# Mutating a minibinder against a DUF4391 protein

The target is a DUF4391 domain-containing protein from Bifidobacterium.

Target sequence: MVKVGEGKASCGQVTAMTLGLPSTTAVPATRARLPKDGFYRHANMTARLRRRFTDEVESFVMLAQISQSSTGITAGDSVTAIYVMGVELKQDRLPIEVLEHIARVYGEQSRQRARLLFVCVRRDVCTLAVFRSANVAQGLMEGRVYAGEPEEASRIHVRLDPLNLDAAWNAMCAQIILGDTNPERVDHRIAVKHRMVELTREIERLQKAHNRTRQIVKRNELWNQLQEARLKRKNLECDNLT

Starting binder: MDERAVRRAIREIRRIARAARRNPDGAAQFVLRFEFQFIADESGNPRVLRVADRLTEEFRRRR

Predicted complex (target, then binder):
């Protein structure tokens, strides 16, 4: 096996370089890891969350820091750094609650405008995840962790948009959440995706209810509701294209 | 790096270290410890680096 990133932090076979990041972003291996004892001793966790830390995570490793100094990419108005945090998994399940906990506690304590990219590795499979809040027309969406599709750890790659760190972060989030690298209107596009999922579920529910209802008046009411939901979904598809 | 920028970096490193000490959450503390080290590394300044080294050693002793 060719040693990629010799002397640099790794999470399984994933390094800053295998992700497509410059070697100058990589954290030295000698200072990259959190001793396991240190991360599950905390009093502010429920018993359930502590069990998830213990049962589902083998270790954390800081893989990289993306900043103007490490990449030459201009700091953004909102984003000045992206910390790339490896998560070695014990189980196939992705520990979303653990990742959300880390992001929220870090965000409450830090005054830096840094963002967290999680690189979750189980054997030869890697899943990328990000924590993101959204401002949408309906108000602020509460922050949550979004995970991409599992991929081979040897092939997983992130796009580092060179325009500025706001664009770099937005393109990463688009990659993970939306399946493209377009940094424009990411919050709007996330909101549309969520609404499409909700409408699709509502249409499925209404279709099942309509199929099973025998009373003519009720059946007609369900049909009308179903057509309204389908029209809303169609209108939303058209708005997203403009 | 001018003297004002050096003082600002040292203040920020110390602020982050205090935040990490107040919050015993190990994974969040881990991120904060890297944050102040990253600031020091980016400065390249011997005074800032020495402060970061001292703070890092203090965290090791408290384990």

All structures and outcomes here are computed predictions, untested by experiment.

## Variant 1

Where does p.Val31Phe + p.Asp41Gln + p.Leu49Ile land relative to the starting binder?

Prediction: Far below it, so the start remains the running best. In binder helix 2, Phe31 reaches beyond valine's contacts to target Met62, Ile102 and Leu116, possibly crowding the site. Neutral Gln41 loses the salt bridge to target Arg31, while binder position 49 makes no lasting contact.

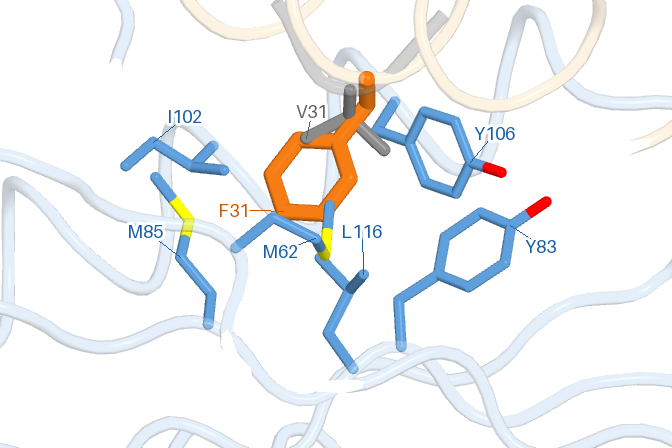
Mutation p.Val31Phe (old side chain gray, new orange) among target Tyr83, Met85 and Tyr106 (blue). Throughout, dashed lines are the polar contacts of just the one model drawn; the text follows the consensus of the predictions, so the two can differ.

## Variant 2

If the binder carried p.Pro24Gly + p.Phe34Ala + p.Glu35Asp, would modelled binding strengthen?

Prediction: Yes, and this becomes the running best. Flexible loop residue Gly24 forms backbone hydrogen bonds with target His42 and Ala43. In helix 2, Ala34 trades phenylalanine's packing for contact with target Tyr83 and a backbone hydrogen bond to Gln65. The binder's shorter Asp35 keeps the hydrogen bonds to target Tyr83, Tyr106 and Ser110. Smaller residues may allow a closer fit, but no mutation can be credited alone.

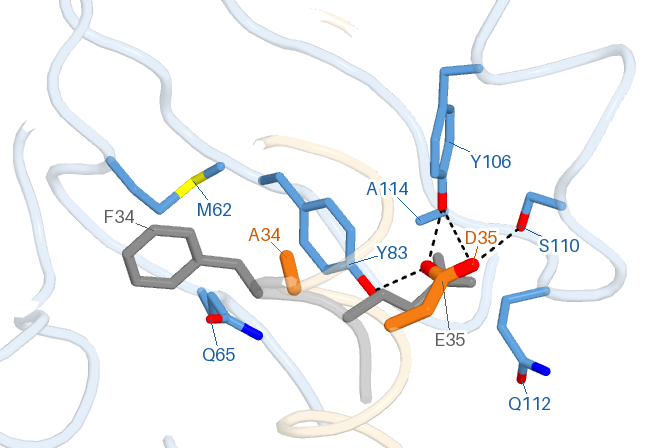
Mutations p.Phe34Ala + p.Glu35Asp near target Gln65, Tyr83, Tyr106 and Ser110.

## Variant 3

Judge p.Arg60Leu: does predicted binding drop?

Prediction: No, it climbs, and the mutation joins the running best. In binder helix 3, Arg60 only grazes target Thr30, whereas Leu60 rests against target Arg31. Leucine probably suits that arginine's hydrocarbon stem without bringing a like charge. Binder Arg15 also gains a hydrogen bond to the backbone of target Gln109.

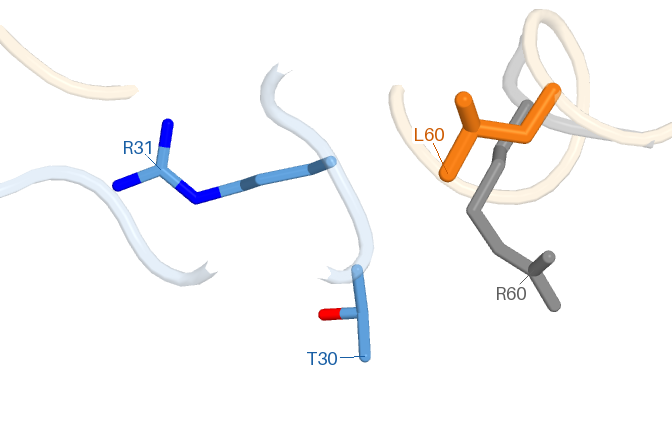
Mutation p.Arg60Leu beside target Thr30 and Arg31.

## Variant 4

Where does p.Glu42Asp land relative to the running best?

Prediction: Below it. Glu42, in binder helix 2, hydrogen-bonds to target Ser67 and Ser69, while aspartate merely brushes Ser69. The charge is unchanged, so shorter reach is the likely problem.

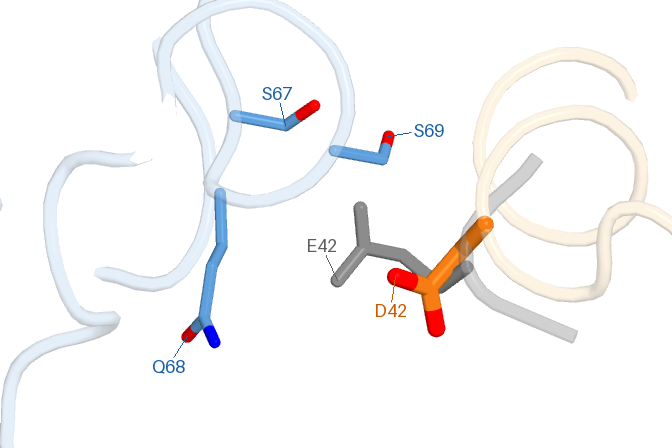
Mutation p.Glu42Asp beside target Ser67, Gln68 and Ser69.

## Variant 5

Would p.Asp25Pro + p.Phe30Leu + p.Phe38Gly strengthen computed binding?

Prediction: No, it would weaken greatly, and the binder cannot be placed reliably. The mutations remove the loop carboxylate that bonds to target His101 and two helix 2 rings, one against target Leu34 and Met62, the other against Ala81 and Tyr83. Any of these losses could matter.

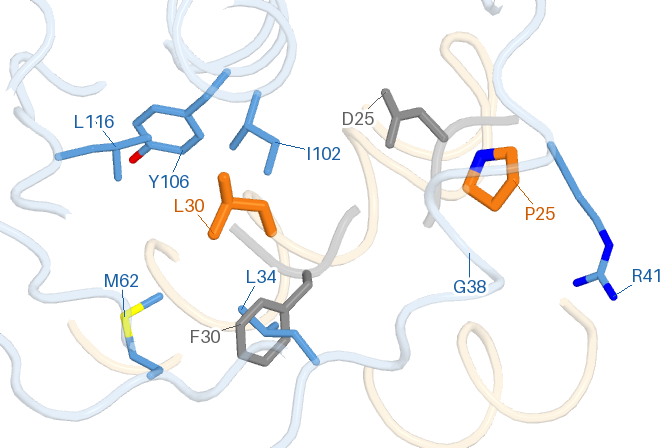
Mutations p.Asp25Pro + p.Phe30Leu with target Leu34, Arg41 and Met62.

## Variant 6

Judge p.Gln37Asp + p.Asp41Thr + p.Arg62Tyr: does expected binding fall?

Prediction: Yes, steeply. Binder Asp37 and Asp53 gain salt bridges to target Arg31, but binder Thr56 and Leu60 lose their packing against it, perhaps a poor trade. Thr41 has no stable partner, and in helix 3, Tyr62 exchanges a backbone hydrogen bond to target Arg41 for packing there and on His42.

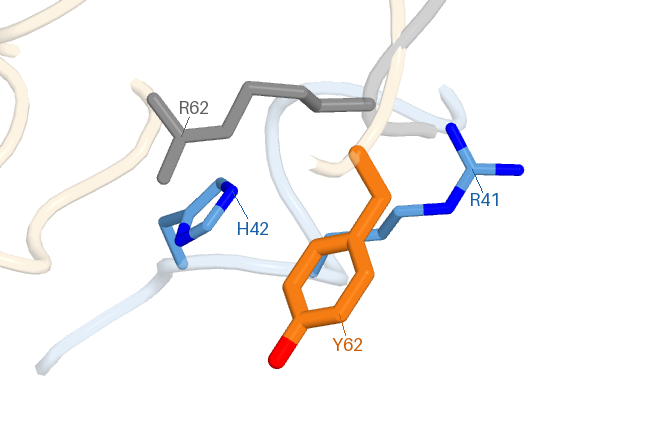
Mutation p.Arg62Tyr near target Arg41 and His42, with the old binder overlaid on the new pose.

## Variant 7

Where does p.Arg63Gln stand against the running best?

Prediction: On par, and it is not kept. The binder's last residue still lies against target Pro35 but loses its backbone hydrogen bond to target Arg41. New bonds from binder Asn23 and Asp25 to target Arg41 and Asn44 may compensate.

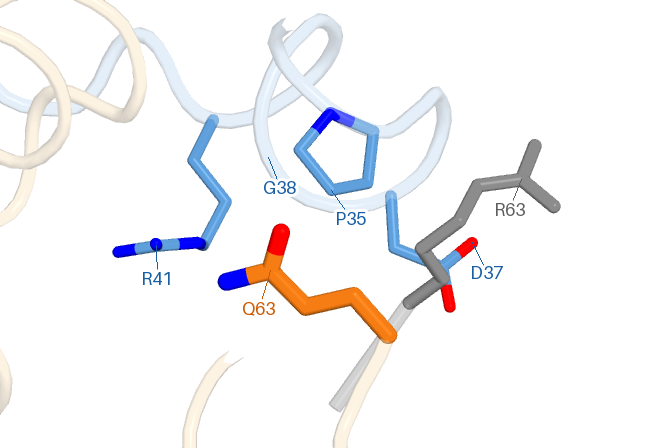
Mutation p.Arg63Gln near target Pro35 and Arg41.

## Variant 8

With p.Ala19Arg + p.Asp25Ser + p.Val31Phe, would modelled binding get stronger?

Prediction: No, it would weaken instead. Arg19, in binder helix 1, adds packing against target Gln109, but Ser25 loses the hydrogen bond to target His101. Phe31 again broadens its contacts while binder Ala27 loses target Phe53, suggesting that the ring displaces its neighbors.

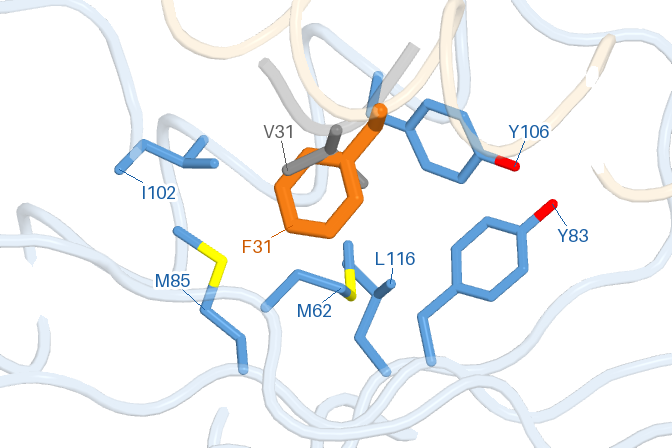
Mutation p.Val31Phe among target Met62, Met85, Ile102 and Tyr106.

## Variant 9

Judge p.Asp35Met + p.Phe38Ile + p.Asp41Gln: does predicted binding drop?

Prediction: Yes, sharply, leaving no trustworthy binding arrangement. All three sit in binder helix 2. Methionine is ill suited to replace aspartate's hydrogen bonds with the hydroxyls of target Tyr83, Tyr106 and Ser110, and isoleucine lacks phenylalanine's broad face, though Gln41 may also contribute.

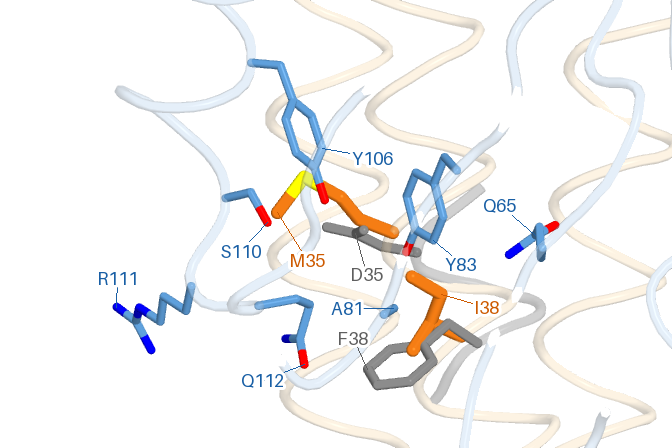
Mutations p.Asp35Met + p.Phe38Ile overlaid on the earlier pose, near target Tyr83, Tyr106 and Gln112.

## Variant 10

Where does p.Gly24Leu + p.Gly26Leu + p.Phe30Ile land relative to the running best?

Prediction: Far below it. Binder Leu24 loses the backbone hydrogen bond to target Ala43, Leu26 presses against target Pro35 and Phe53, and Ile30 loses target Val61 and Met62, among others. The binder shifts, perhaps pushed by extra bulk around the start of helix 2.

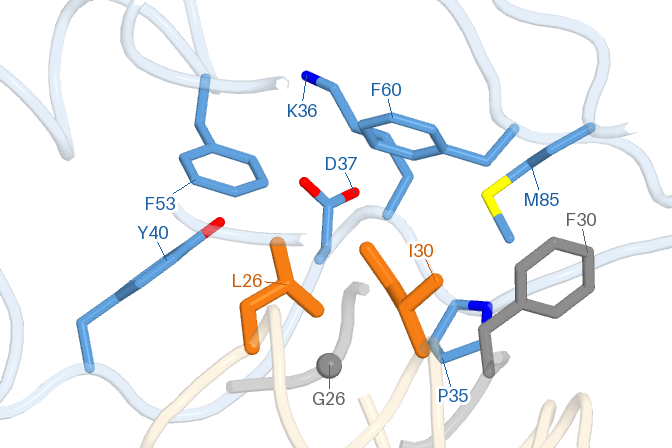
Mutations p.Gly26Leu + p.Phe30Ile near target Pro35, Phe53 and Phe60.

## Variant 11

If the binder carried p.Asn23Arg + p.Asp35Gln + p.Arg63Gln, would computed binding improve?

Prediction: No, it would be much weaker, with the binder's placement uncertain. Gln63 alone changes little, so suspicion falls on replacing loop residue Asn23, which hydrogen-bonds to target Gln109, or Asp35, whose charge suits the target's clustered hydroxyls.

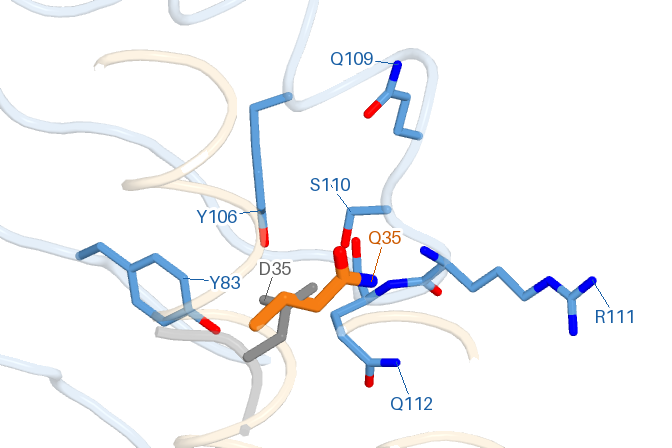
Mutation p.Asp35Gln overlaid on the earlier pose, near target Tyr83, Tyr106 and Ser110.

## Variant 12

Judge p.Ala27Ile + p.Arg33Pro + p.Arg63Glu: does expected binding decline?

Prediction: Yes, heavily. In binder helix 2, bulkier Ile27 leaves target Phe53 and Phe60 for Phe39, His101 and Val105. Binder Pro33 loses a hydrogen bond to the backbone of target Arg31 and may distort the helix. Terminal Glu63 gives up packing against target Pro35.

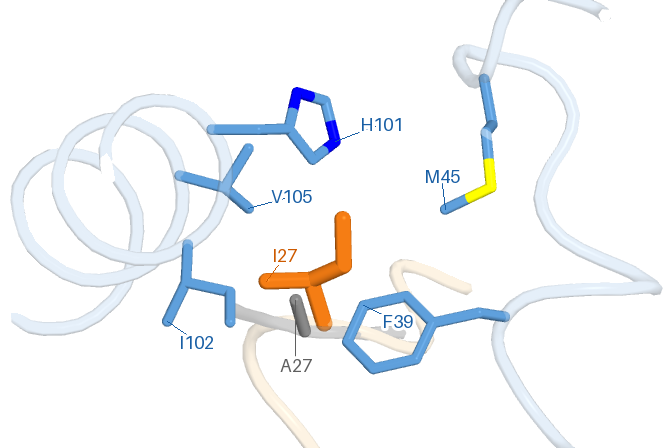
Mutation p.Ala27Ile near target Phe39, His101 and Val105, with the old binder overlaid on the new pose.

## Variant 13

How does p.Arg62Phe compare with the running best?

Prediction: About level, and it is not carried forward. This helix 3 position loses its backbone hydrogen bond to target Arg41, which suggests that the bond is dispensable.

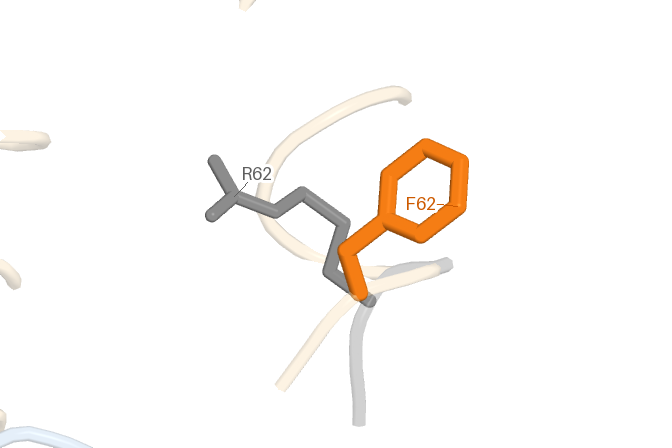
Mutation p.Arg62Phe, with no target residue close enough to draw.

## Variant 14

Would p.Arg15Glu + p.Glu42Asp + p.Phe59Tyr tighten predicted binding?

Prediction: No, it would weaken greatly. In binder helix 1, Glu15 loses target Gln109 and Arg111, and binder Glu12 loses its salt bridge to the latter. Asp42 again falls short of bonding to the target serines. Binder position 59 has no lasting contact either way.

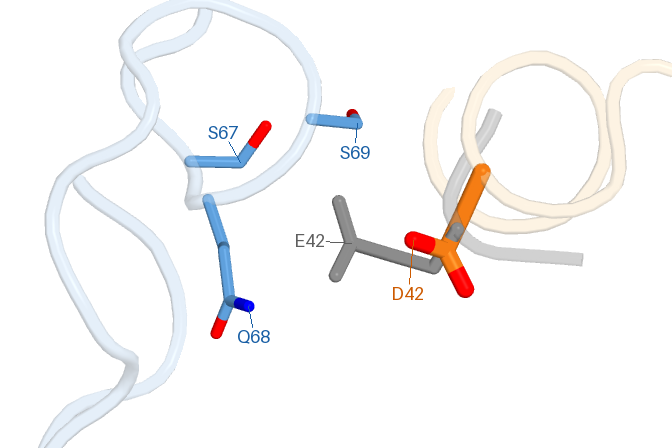
Mutation p.Glu42Asp with target Ser67, Gln68 and Ser69.

## Variant 15

Judge p.Asp41Gln alone: does modelled binding drop?

Prediction: Yes, by a wide margin. Binder Asp41 only skims target Ser69, and glutamine only skims target Arg31 and nearby residues, so the local contacts do not explain it. The effect may be indirect, since binder Glu12, Arg15 and Gly24 all lose polar links to the target.

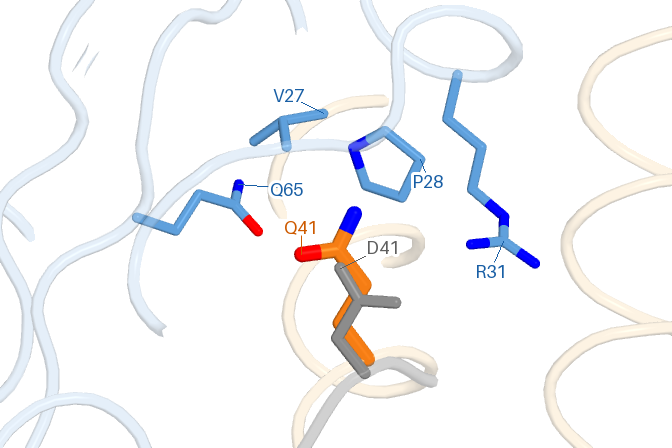
Mutation p.Asp41Gln near target Val27, Arg31 and Gln65, with the old binder overlaid on the new pose.

## Variant 16

Where does p.Asp25Asn + p.Glu42Met + p.Arg63Met land relative to the running best?

Prediction: Far below it, without a dependable pose. The binder loses the carboxylates that bond to target His101, Ser67 and Ser69. These probably matter more than its terminal arginine, although their effects are not separated.

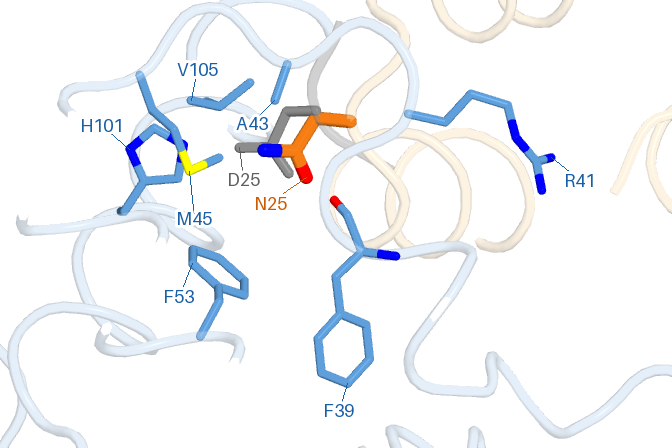
Mutation p.Asp25Asn overlaid on the earlier pose, near target Met45 and His101.

## Variant 17

If the binder carried p.Phe30Tyr, would computed binding get stronger?

Prediction: No, it would be far weaker. In helix 2, Tyr30 gains hydrogen bonds to the backbone of target Ala32 and Met62 but loses packing against Phe60 and Val61. Binder Leu60 also loses target Arg31. This largely hydrophobic site seems to accept a hydroxyl only at the expense of fit.

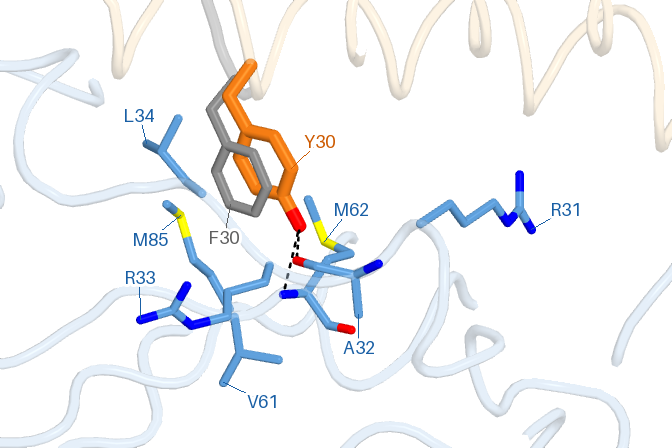
Mutation p.Phe30Tyr among target Ala32, Leu34, Val61 and Met62.

## What this target wants

The best design is variant 3, carrying p.Pro24Gly + p.Phe34Ala + p.Glu35Asp + p.Arg60Leu. It is predicted to be far better than the start, with a confidently modelled interface.

Final binder: MDERAVRRAIREIRRIARAARRNGDGAAQFVLRADFQFIADESGNPRVLRVADRLTEEFLRRR

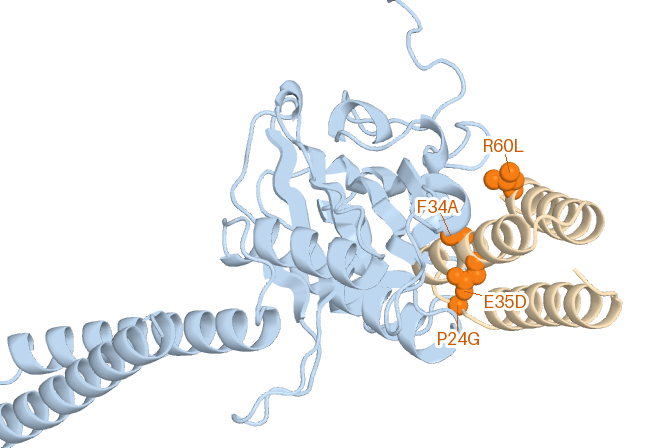
The final complex, with the target pale blue, the binder pale orange and mutated side chains as orange spheres.

The predictions favor a closely fitted hydrophobic face on binder helix 2: Phe30 against target Leu34, Phe60 and Met62, small Ala27 and Val31 beside it, and Phe38 against target Ala81 and Tyr83. Around this face, they favor binder carboxylates with suitable reach: Asp25 for target His101, Asp35 for target Tyr83, Tyr106 and Ser110, and Glu42 for target Ser67 and Ser69. Leu60 suits target Arg31, while Gly24 and Ala34 are supported only together with Asp35.

Single mutations argue against Tyr30, Gln41 and Asp42 in the binder, whereas positions 62 and 63 tolerate some change. Combined mutations caution, less directly, against bulk at binder positions 24, 26, 27 and 31, and proline at 33. In these predictions, a new contact is seldom worth disturbing the existing fit.